# Designing a minibinder for a BD-FAE-like protein

The target is a BD-FAE-like domain-containing protein from Mycobacteriaceae, possibly just one domain of it. Its site is a β-strand flanked by helices and loops, largely nonpolar with some charged residues.

Target sequence: MGARANIGDYGGDPGFVAVAGCSAGGHLASLAGLTPGDPDFRGELDDDADTSVDAVVSIYGRYDWEDTSTATRRNFQSFLERVVVRRSQSRHPEVFAAASPLARIHEDAPPFFLIHGELDTIIPVGEARHFRDALDATSRNPVVYSEIPRAGHAFDLVDTSHARRCAVEVGRFLDDVRASRVENRPAAAV

Starting binder, 64 residues: SWTLIIIDPFREGDKVVVVVVVVTYDDDDDTTTPRVYTFESDDSDLLDSLASLALLRAIEELRQ

Co-folded model of the target and the binder:
Amino acid sequence: MGARANIGDYGGDPGFVAVAGCSAGGHLASLAGLTPGDPDFRGELDDDADTSVDAVVSIYGRYDWEDTSTATRRNFQSFLERVVVRRSQSRHPEVFAAASPLARIHEDAPPFFLIHGELDTIIPVGEARHFRDALDATSRNPVVYSEIPRAGHAFDLVDTSHARRCAVEVGRFLDDVRASRVENRPAAAV
Amino acid sequence: SWTLIIIDPFREGDKVVVVVVVVTYDDDDDTTTPRVYTFESDDSDLLDSLASLALLRAIEELRQ
């Protein structure tokens, strides 16, 4: 029923594909958008599979898996070492860098839409502002950033008006990117 | 029309679980069609690689 994929329709027309996620999903969505075709992540896929995405939406995401310059940052890195990666960063710095969206930014990064609550106590807003600034400094494509005043982590789960407003903003962003892609992109190979 | 891929990873014990929701929006009738995929791995040492593989497989299925 809903499980049958109509892949032929998508394969015959390249379409517009965006990826999105919240919190840890925002990290993964950002990483996927920044690393199409990366052999570190390709694994079982066919060598010629197109893994690129046309836009990324990350909502209260995490972007830096490397920085240990403050106590707060070191506490998060320690959590990654103990719980998520299960490896020491000092002995395996390449694993942490490879999985850090901030370390994977490049000039052809797709358009990004970042949304974050100002008072997020799980992922401090400064981390989102830093990622926005780093993307804006390097990427040729737009970076859109929406900071919600007085909102905490997972603001969309506790306030349906925030969730609806975010959905509208995301839809508008995707429409804008799709329109710009048609105007500014020559007939692309797909 | 457009396709939105929503990724929701989480840890369940020693497993990594990645839920991928693929939403296709049809401009003609203003409807969305969600499909849900779930991927699991018991090897936490490769968490970021396995989550990325699940995402890339979902993207590949959409673009075929």
């Amino acid at each position: 029923m809903g499980a049958r994929a109509n892949i032929g329709d998508y394969g015959g027309d390249p379409g517009f594909v965006a990826v999105a996620g919240c919190s840890a999903g925002g990290h993964l969505a950002s990483l996927a958008g920044l690393t199409p075709g990366d052999p570190d992540f390709r694994g079982e896929l066919d060598d010629d599979a197109d893994t690129s995405v046309d836009a990324v939406v990350s909502i209260y995401g995490r972007y830096d898996w490397e920085d240990t310059s403050t106590a707060t940052r070191r506490n998060f890195q320690s959590f990654l070492e103990r719980v998520v990666v299960r490896r020491s960063q000092s002995r395996h710095p390449e694993v942490f860098a490879a999985a850090s969206p901030l370390a994977r930014i490049h000039e052809d990064a797709p358009p990004f839409f970042l949304i974050h609550g100002e008072l997020d106590t799980i992922i401090p807003v400064g981390e989102a502002r830093h990622f926005r600034d780093a993307l804006d400094a390097t990427s040729r494509n737009p970076v859109v950033y929406s900071e919600i005043p007085r909102a905490g982590h997972a603001f969309d789960l506790v306030d349906t008006s925030h969730a609806r407003r975010c959905a509208v903003e995301v839809g508008r962003f995707l429409d804008d990117v799709r329109a710009s892609r048609v105007e500014n992109r020559p007939a692309a190979a797909v | 029309s457009w396709t939105l891929i929503i990724i929701d990873p989480f840890r369940e014990g020693d497993k990594v679980v990645v839920v991928v929701v693929v939403v296709t929006y049809d401009d003609d009738d203003d409807t969305t069609t969600p499909r849900v995929y779930t991927f699991e791995s018991d090897d936490s040492d490769l968490l970021d690689s396995l989550a990325s593989l699940a995402l890339l497989r979902a993207i590949e299925e959409l673009r075929q």

All structures and outcomes here come from computation, not experiment. Each trial edits the template, meaning the best design so far.

At the start, binder Thr3, Ile5 and Ile7 form backbone hydrogen bonds along target Phe16, Ala18 and Ala20. The binder's helix lies against target Leu28, Ala32, Phe41 and nearby loops.

## The pairing strand and the loop after it

Q: Are W2R and I7S together expected to increase the binder's affinity for the target?

A: No; a decrease is expected. In the template, Trp2 rests on target Phe16, and Ile7 on target Val19, Leu28 and Ala29. The variant has no reliable placement. Putting polar groups against nonpolar surfaces is a likely cause, though either edit could be responsible.

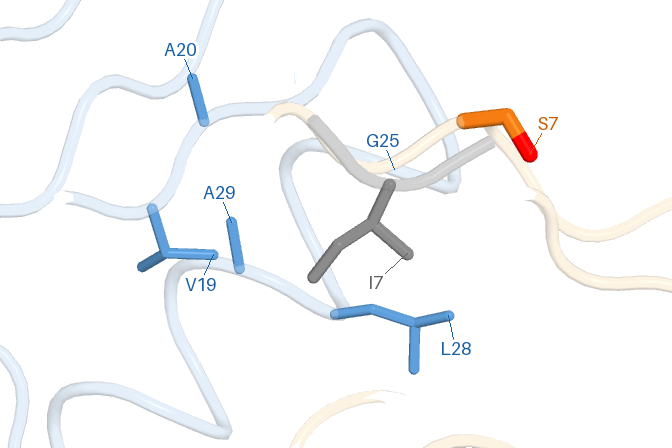
I7S, overlaid on the template's pose, with the old side chain gray, the new one orange, and target residues including Val19, Leu28 and Ala29 blue. Only one of the repeated predictions is pictured each time, with dashes for its possible hydrogen bonds; only those that persist from model to model count as bonds in the text.

Q: In which direction do L4K and I6V push predicted binding?

A: Downward. Binder Leu4 covers target Ala18 and Ala20, while binder Ile6 only grazes Ala20. After the edits, the binding position is uncertain. Alanines offer nothing to offset a buried lysine's charge, which may explain the loss, but L4K is not tested alone.

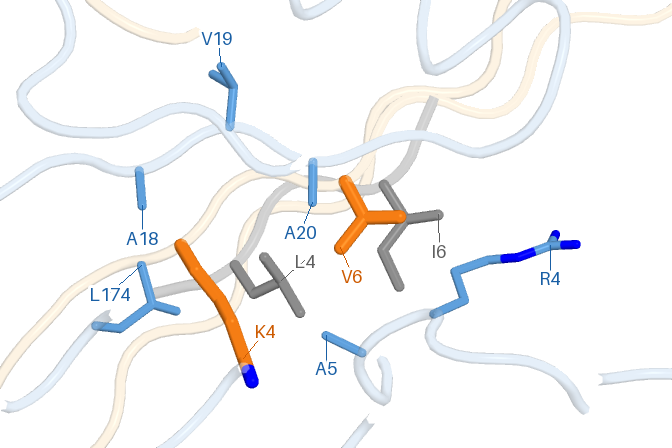
L4K and I6V beside target Ala18, Val19, Ala20 and Leu174.

Q: If you tried P9R, what outcome for binding would you anticipate?

A: A predicted decline. Binder Pro9 nestles against target Ala24, Gly25 and Leu28, and with arginine no dependable complex emerges. A compact ring probably suits this helical surface better than a long, charged chain.

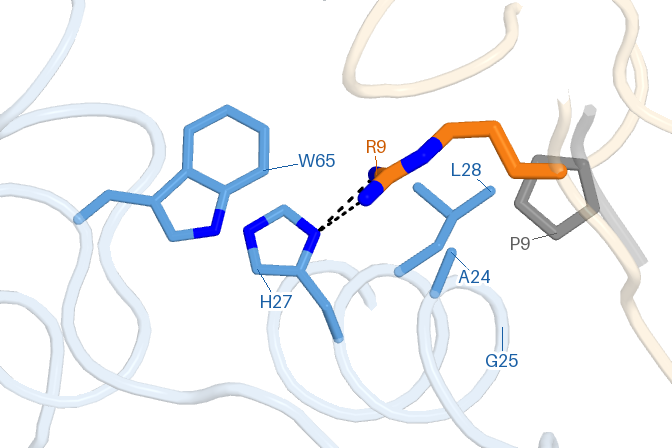
P9R beside target Ala24, Gly25 and Leu28.

Q: Is D14Y expected to increase affinity?

A: No; a decrease is expected. Binder Asp14 sits in a loop with no consistent target partner, yet the tyrosine variant cannot be placed confidently. The contacts do not explain this.

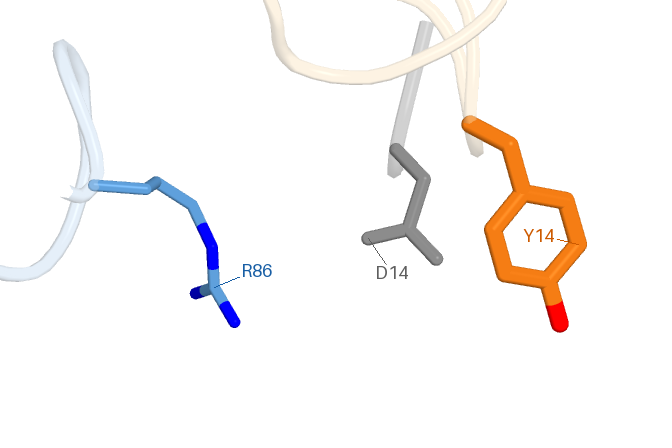
D14Y shown with target Arg86.

## The helix and its flanking loops

Q: Which way do R57K and Q64K move predicted binding?

A: Nowhere; it stays about level. Binder Arg57 forms a salt bridge with target Glu44 and leans on Leu45, whereas Lys57 keeps only the Leu45 contact. At the binder's tip, Lys64 gains a bridge to target Asp46 where glutamine had no steady partner. The loss and gain may cancel, and the template is unchanged.

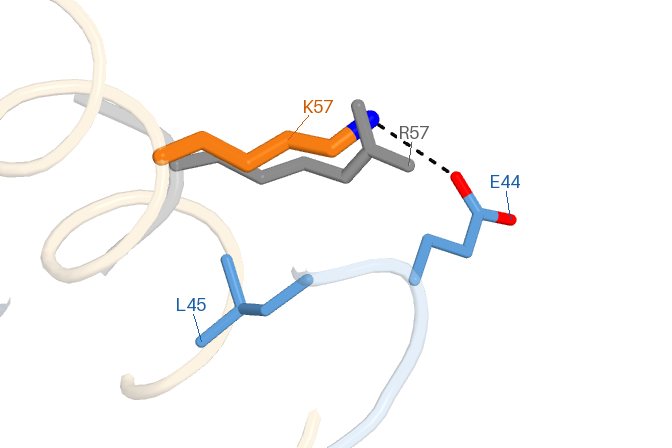
R57K beside target Glu44 and Leu45.

Q: What would you anticipate from Y37Q, S44V and L53N together?

A: Essentially no change in predicted binding. Binder position 37, on the third strand, has no steady contact before or after. Loop residue Val44 rests on target Arg86, which serine only brushed, and helix position 53 still skims target Phe41 through Gly43. The binder shifts, and its Arg57 leaves target Leu45. These positions seem peripheral, and the starting design remains the template.

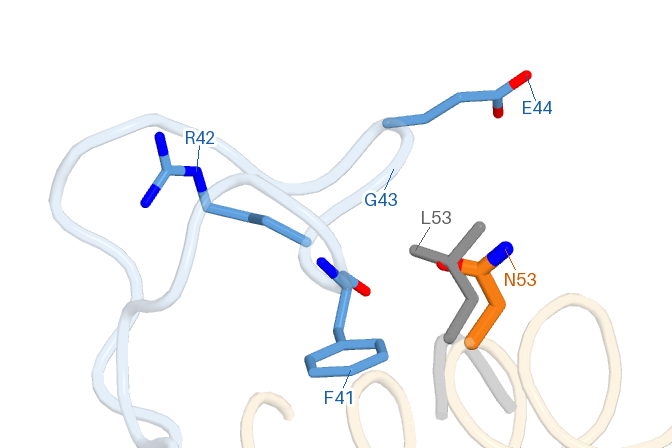
L53N beside target Phe41, Arg42, Gly43 and Glu44.

Q: Are S44P, D45V and S52F expected to increase affinity?

A: Yes, an increase is expected. On the binder's helix, Ser52 meets only target Phe41, while Phe52 also reaches Leu28, Leu31 and Ala32. Binder loop positions 44 and 45 make glancing contacts before and after. An aromatic ring filling a hydrophobic pocket is the likeliest explanation, although the loop edits may contribute. All three enter the template.

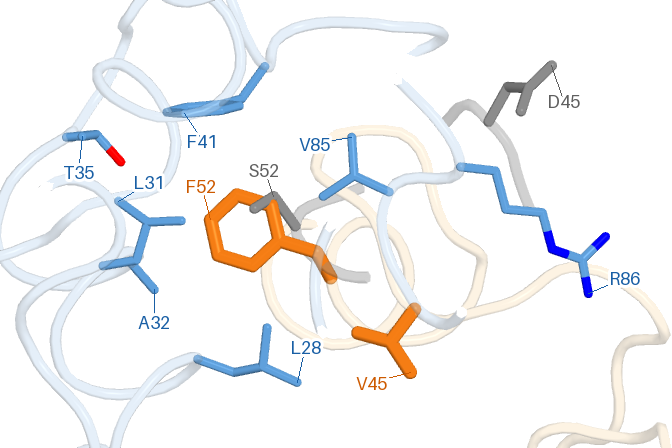
S52F and D45V with target Leu28, Leu31, Ala32, Phe41, Val85 and Arg86.

Q: In which direction do A51W and R57T push predicted binding?

A: Downward, so neither is kept. Binder Trp51 presses on target Leu28, which alanine only grazed. In this template, Arg57 lies on target Ile7 near the like-charged target Arg4; Thr57 meets target Leu45 instead. Some contacts appear elsewhere, but binder Leu55 loses target Ala32 and binder Leu56 loses Leu45. The bulky tryptophan may unseat the helix, though its effect is not isolated.

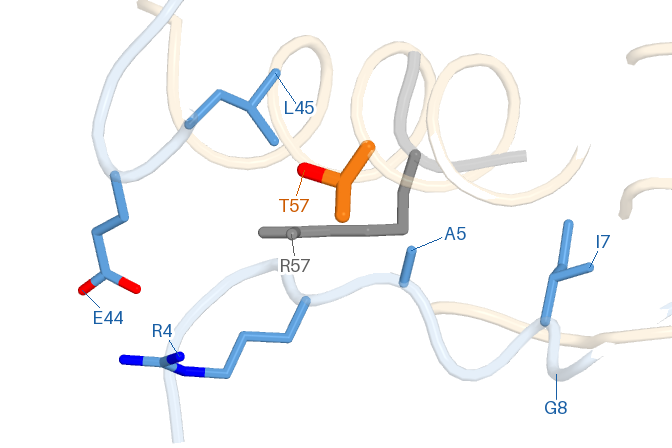
R57T with target Arg4, Ile7, Glu44 and Leu45.

## The middle of the pairing strand

Q: If you tried I5T, what would you anticipate?

A: A large predicted decline. Binder Ile5 hydrogen-bonds through its backbone to target Ala18 and Ala20, and its side chain touches Val19. The threonine variant has no convincing bound arrangement. Both residues are β-branched and suit strands, so the likely problem is lost nonpolar bulk and a hydroxyl in oily surroundings.

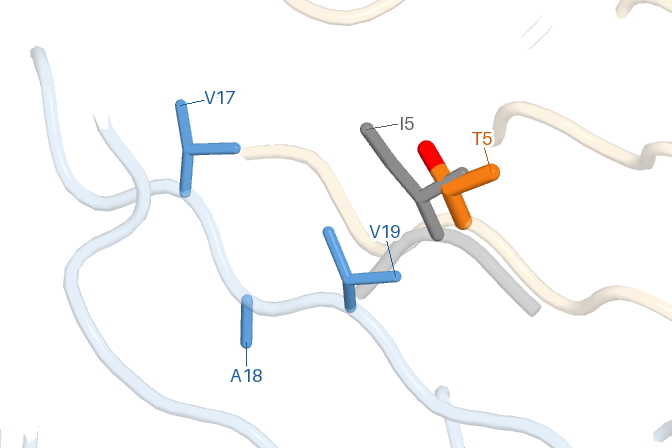
I5T beside target Val17, Ala18 and Val19.

Q: Is L4M expected to increase affinity?

A: Yes, an increase is expected, and Met4 joins the template. Binder Leu4 contacts target Ala18, Val19 and Leu174, while methionine lies across Ala18 and Ala20. Farther away, binder Leu53 and Arg57 gain contacts with target Glu44, and binder Leu56 loses Phe41. A flexible, uncharged chain may let the binder settle differently without the burial cost of lysine.

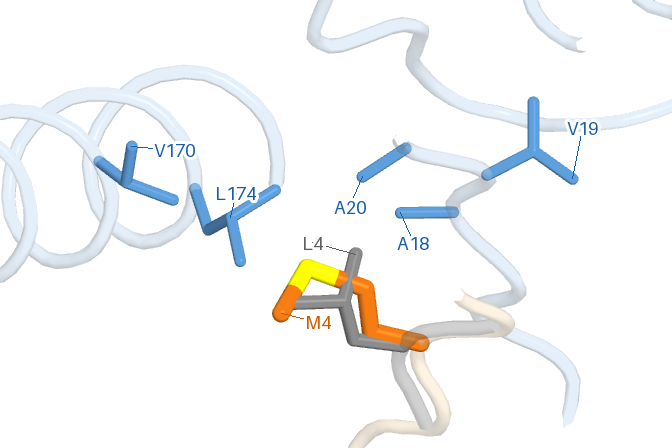
L4M beside target Ala18, Val19, Ala20 and Leu174.

## Across the strand and helix

Q: Which way do I7L and L55M move predicted binding?

A: Sharply downward. Binder Ile7 pairs with the backbone of target Ala20 and fits against Gly25 and Leu28, while binder Leu55 covers Leu28 and Ala32. The variant cannot be positioned reliably. Both edits preserve hydrophobicity, suggesting that shape matters at one or both positions.

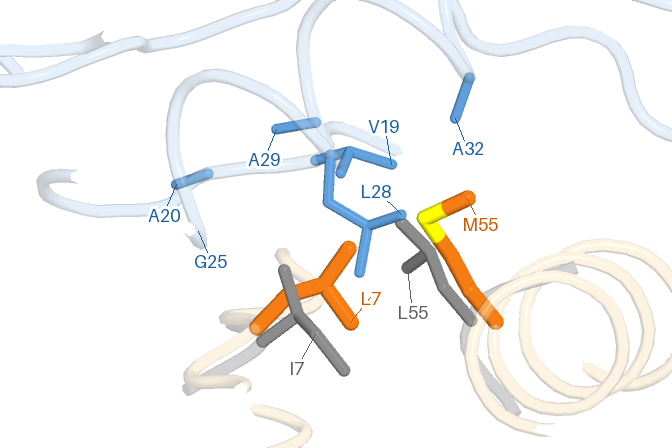
I7L and L55M with target Ala20, Gly25, Leu28 and Ala32.

Q: What outcome would you anticipate from L53K and E60A?

A: A predicted improvement, and both helix edits are kept. Binder Glu60 touches target Ala49 but sits near the negatively charged Asp46; alanine removes that pairing of like charges and only brushes the loop. Binder Lys53 gives up leucine's contact with target Glu44 and finds no steady replacement. Relief of repulsion is a plausible reason, although the edits are not separated.

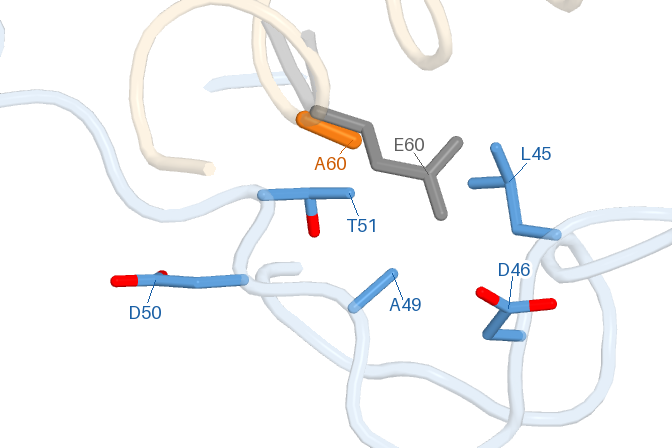
E60A beside target Leu45, Asp46, Ala49 and Asp50.

Q: Are M4L and L62A expected to increase affinity?

A: Yes, an increase is expected, and both enter the template. Binder Leu4 returns to target Ala18, Val19 and Leu174, giving up methionine's contact with Ala20. Near the end of the binder's helix, Ala62 touches target Val17 as leucine did. Since methionine was favored earlier, the gain may come from L62A or from the combination; the contacts leave this unresolved.

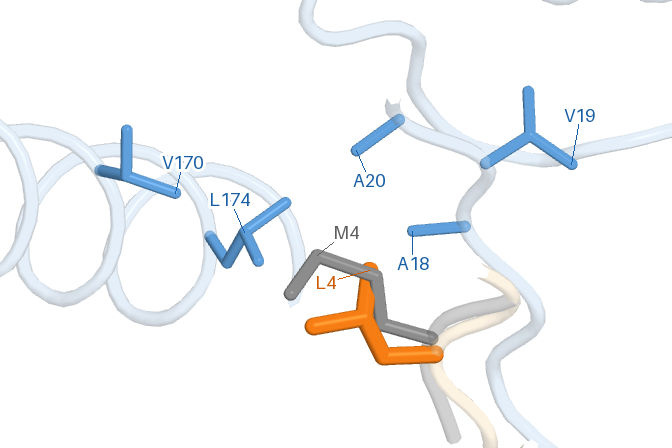
M4L beside target Ala18, Val19, Ala20 and Leu174.

Q: In which direction do I7W and P44V push predicted binding?

A: Steeply downward. Binder Trp7 retains isoleucine's contacts with target Ala20, Gly25 and Leu28 and adds Ala24. Binder Val44 settles on target Val83, which proline only skimmed, but binder Asp48 loses target Val84. Tryptophan may crowd the site, or the loop may miss proline's rigidity. Added contacts need not mean a better fit.

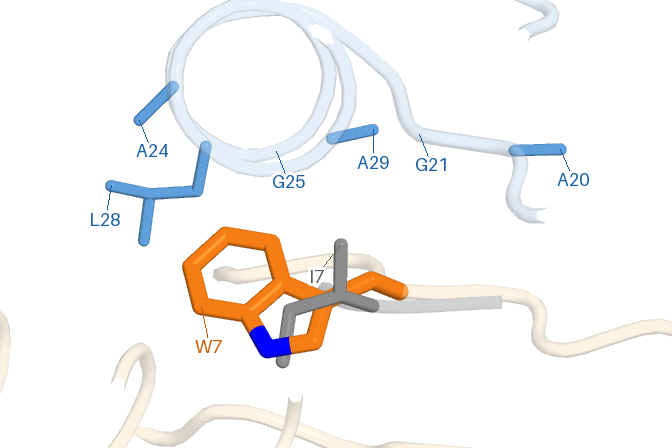
I7W beside target Ala20, Ala24, Gly25 and Leu28.

Q: If you tried A51I, what would you anticipate?

A: A predicted decline, so alanine stays. Despite its size, binder Ile51 still only grazes target Leu28. Other contacts form elsewhere, but binder Asp48 again loses target Val84. Together with the A51W trial, this suggests that extra bulk here disturbs how the helix sits.

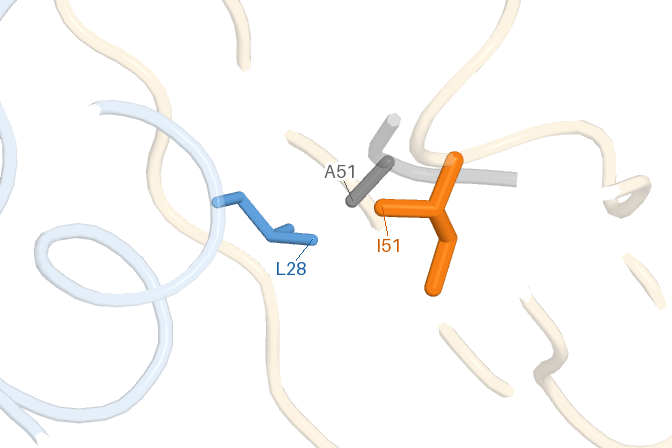
A51I beside target Leu28.

## The whole interface

The best design is the template formed by M4L and L62A. It differs from the start by S44P, D45V, S52F, L53K, E60A and L62A, with position 4 back to leucine. It is predicted to bind far better than the starting design, and its modelled interface is confident.

Final sequence: SWTLIIIDPFREGDKVVVVVVVVTYDDDDDTTTPRVYTFESDDPVLLDSLAFKALLRAIAEARQ

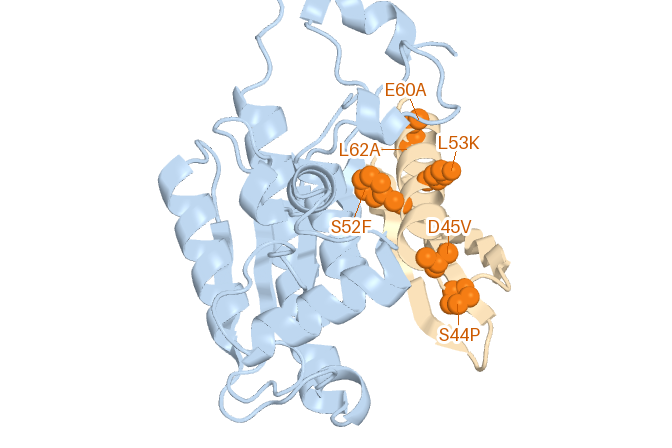
The final complex, with the target pale blue, the binder pale orange and side chains that differ from the start as orange spheres.

The predictions favor a binder strand that pairs with target Phe16 through Ala20 and carries nonpolar side chains: Trp2, leucine or methionine at 4, Ile5, Ile7 and a compact Pro9. Single edits support the choices at 5 and 9. Every replacement of Ile7 fares worse, though each comes with another edit.

On the binder's helix, the favored design places Phe52 among target Leu28, Leu31, Ala32 and Phe41, with Leu55, Leu56 and Ile59 continuing the hydrophobic face and alanines at 51, 60 and 62. Salt bridges from binder Asp27 to target Arg178 and from binder Arg63 to target Asp54 appear in both the starting and final models but are untested.

The predictions argue against polar or charged replacements at the strand's packing positions, extra bulk at binder positions 7 and 51, and probably negative charge near target Asp46.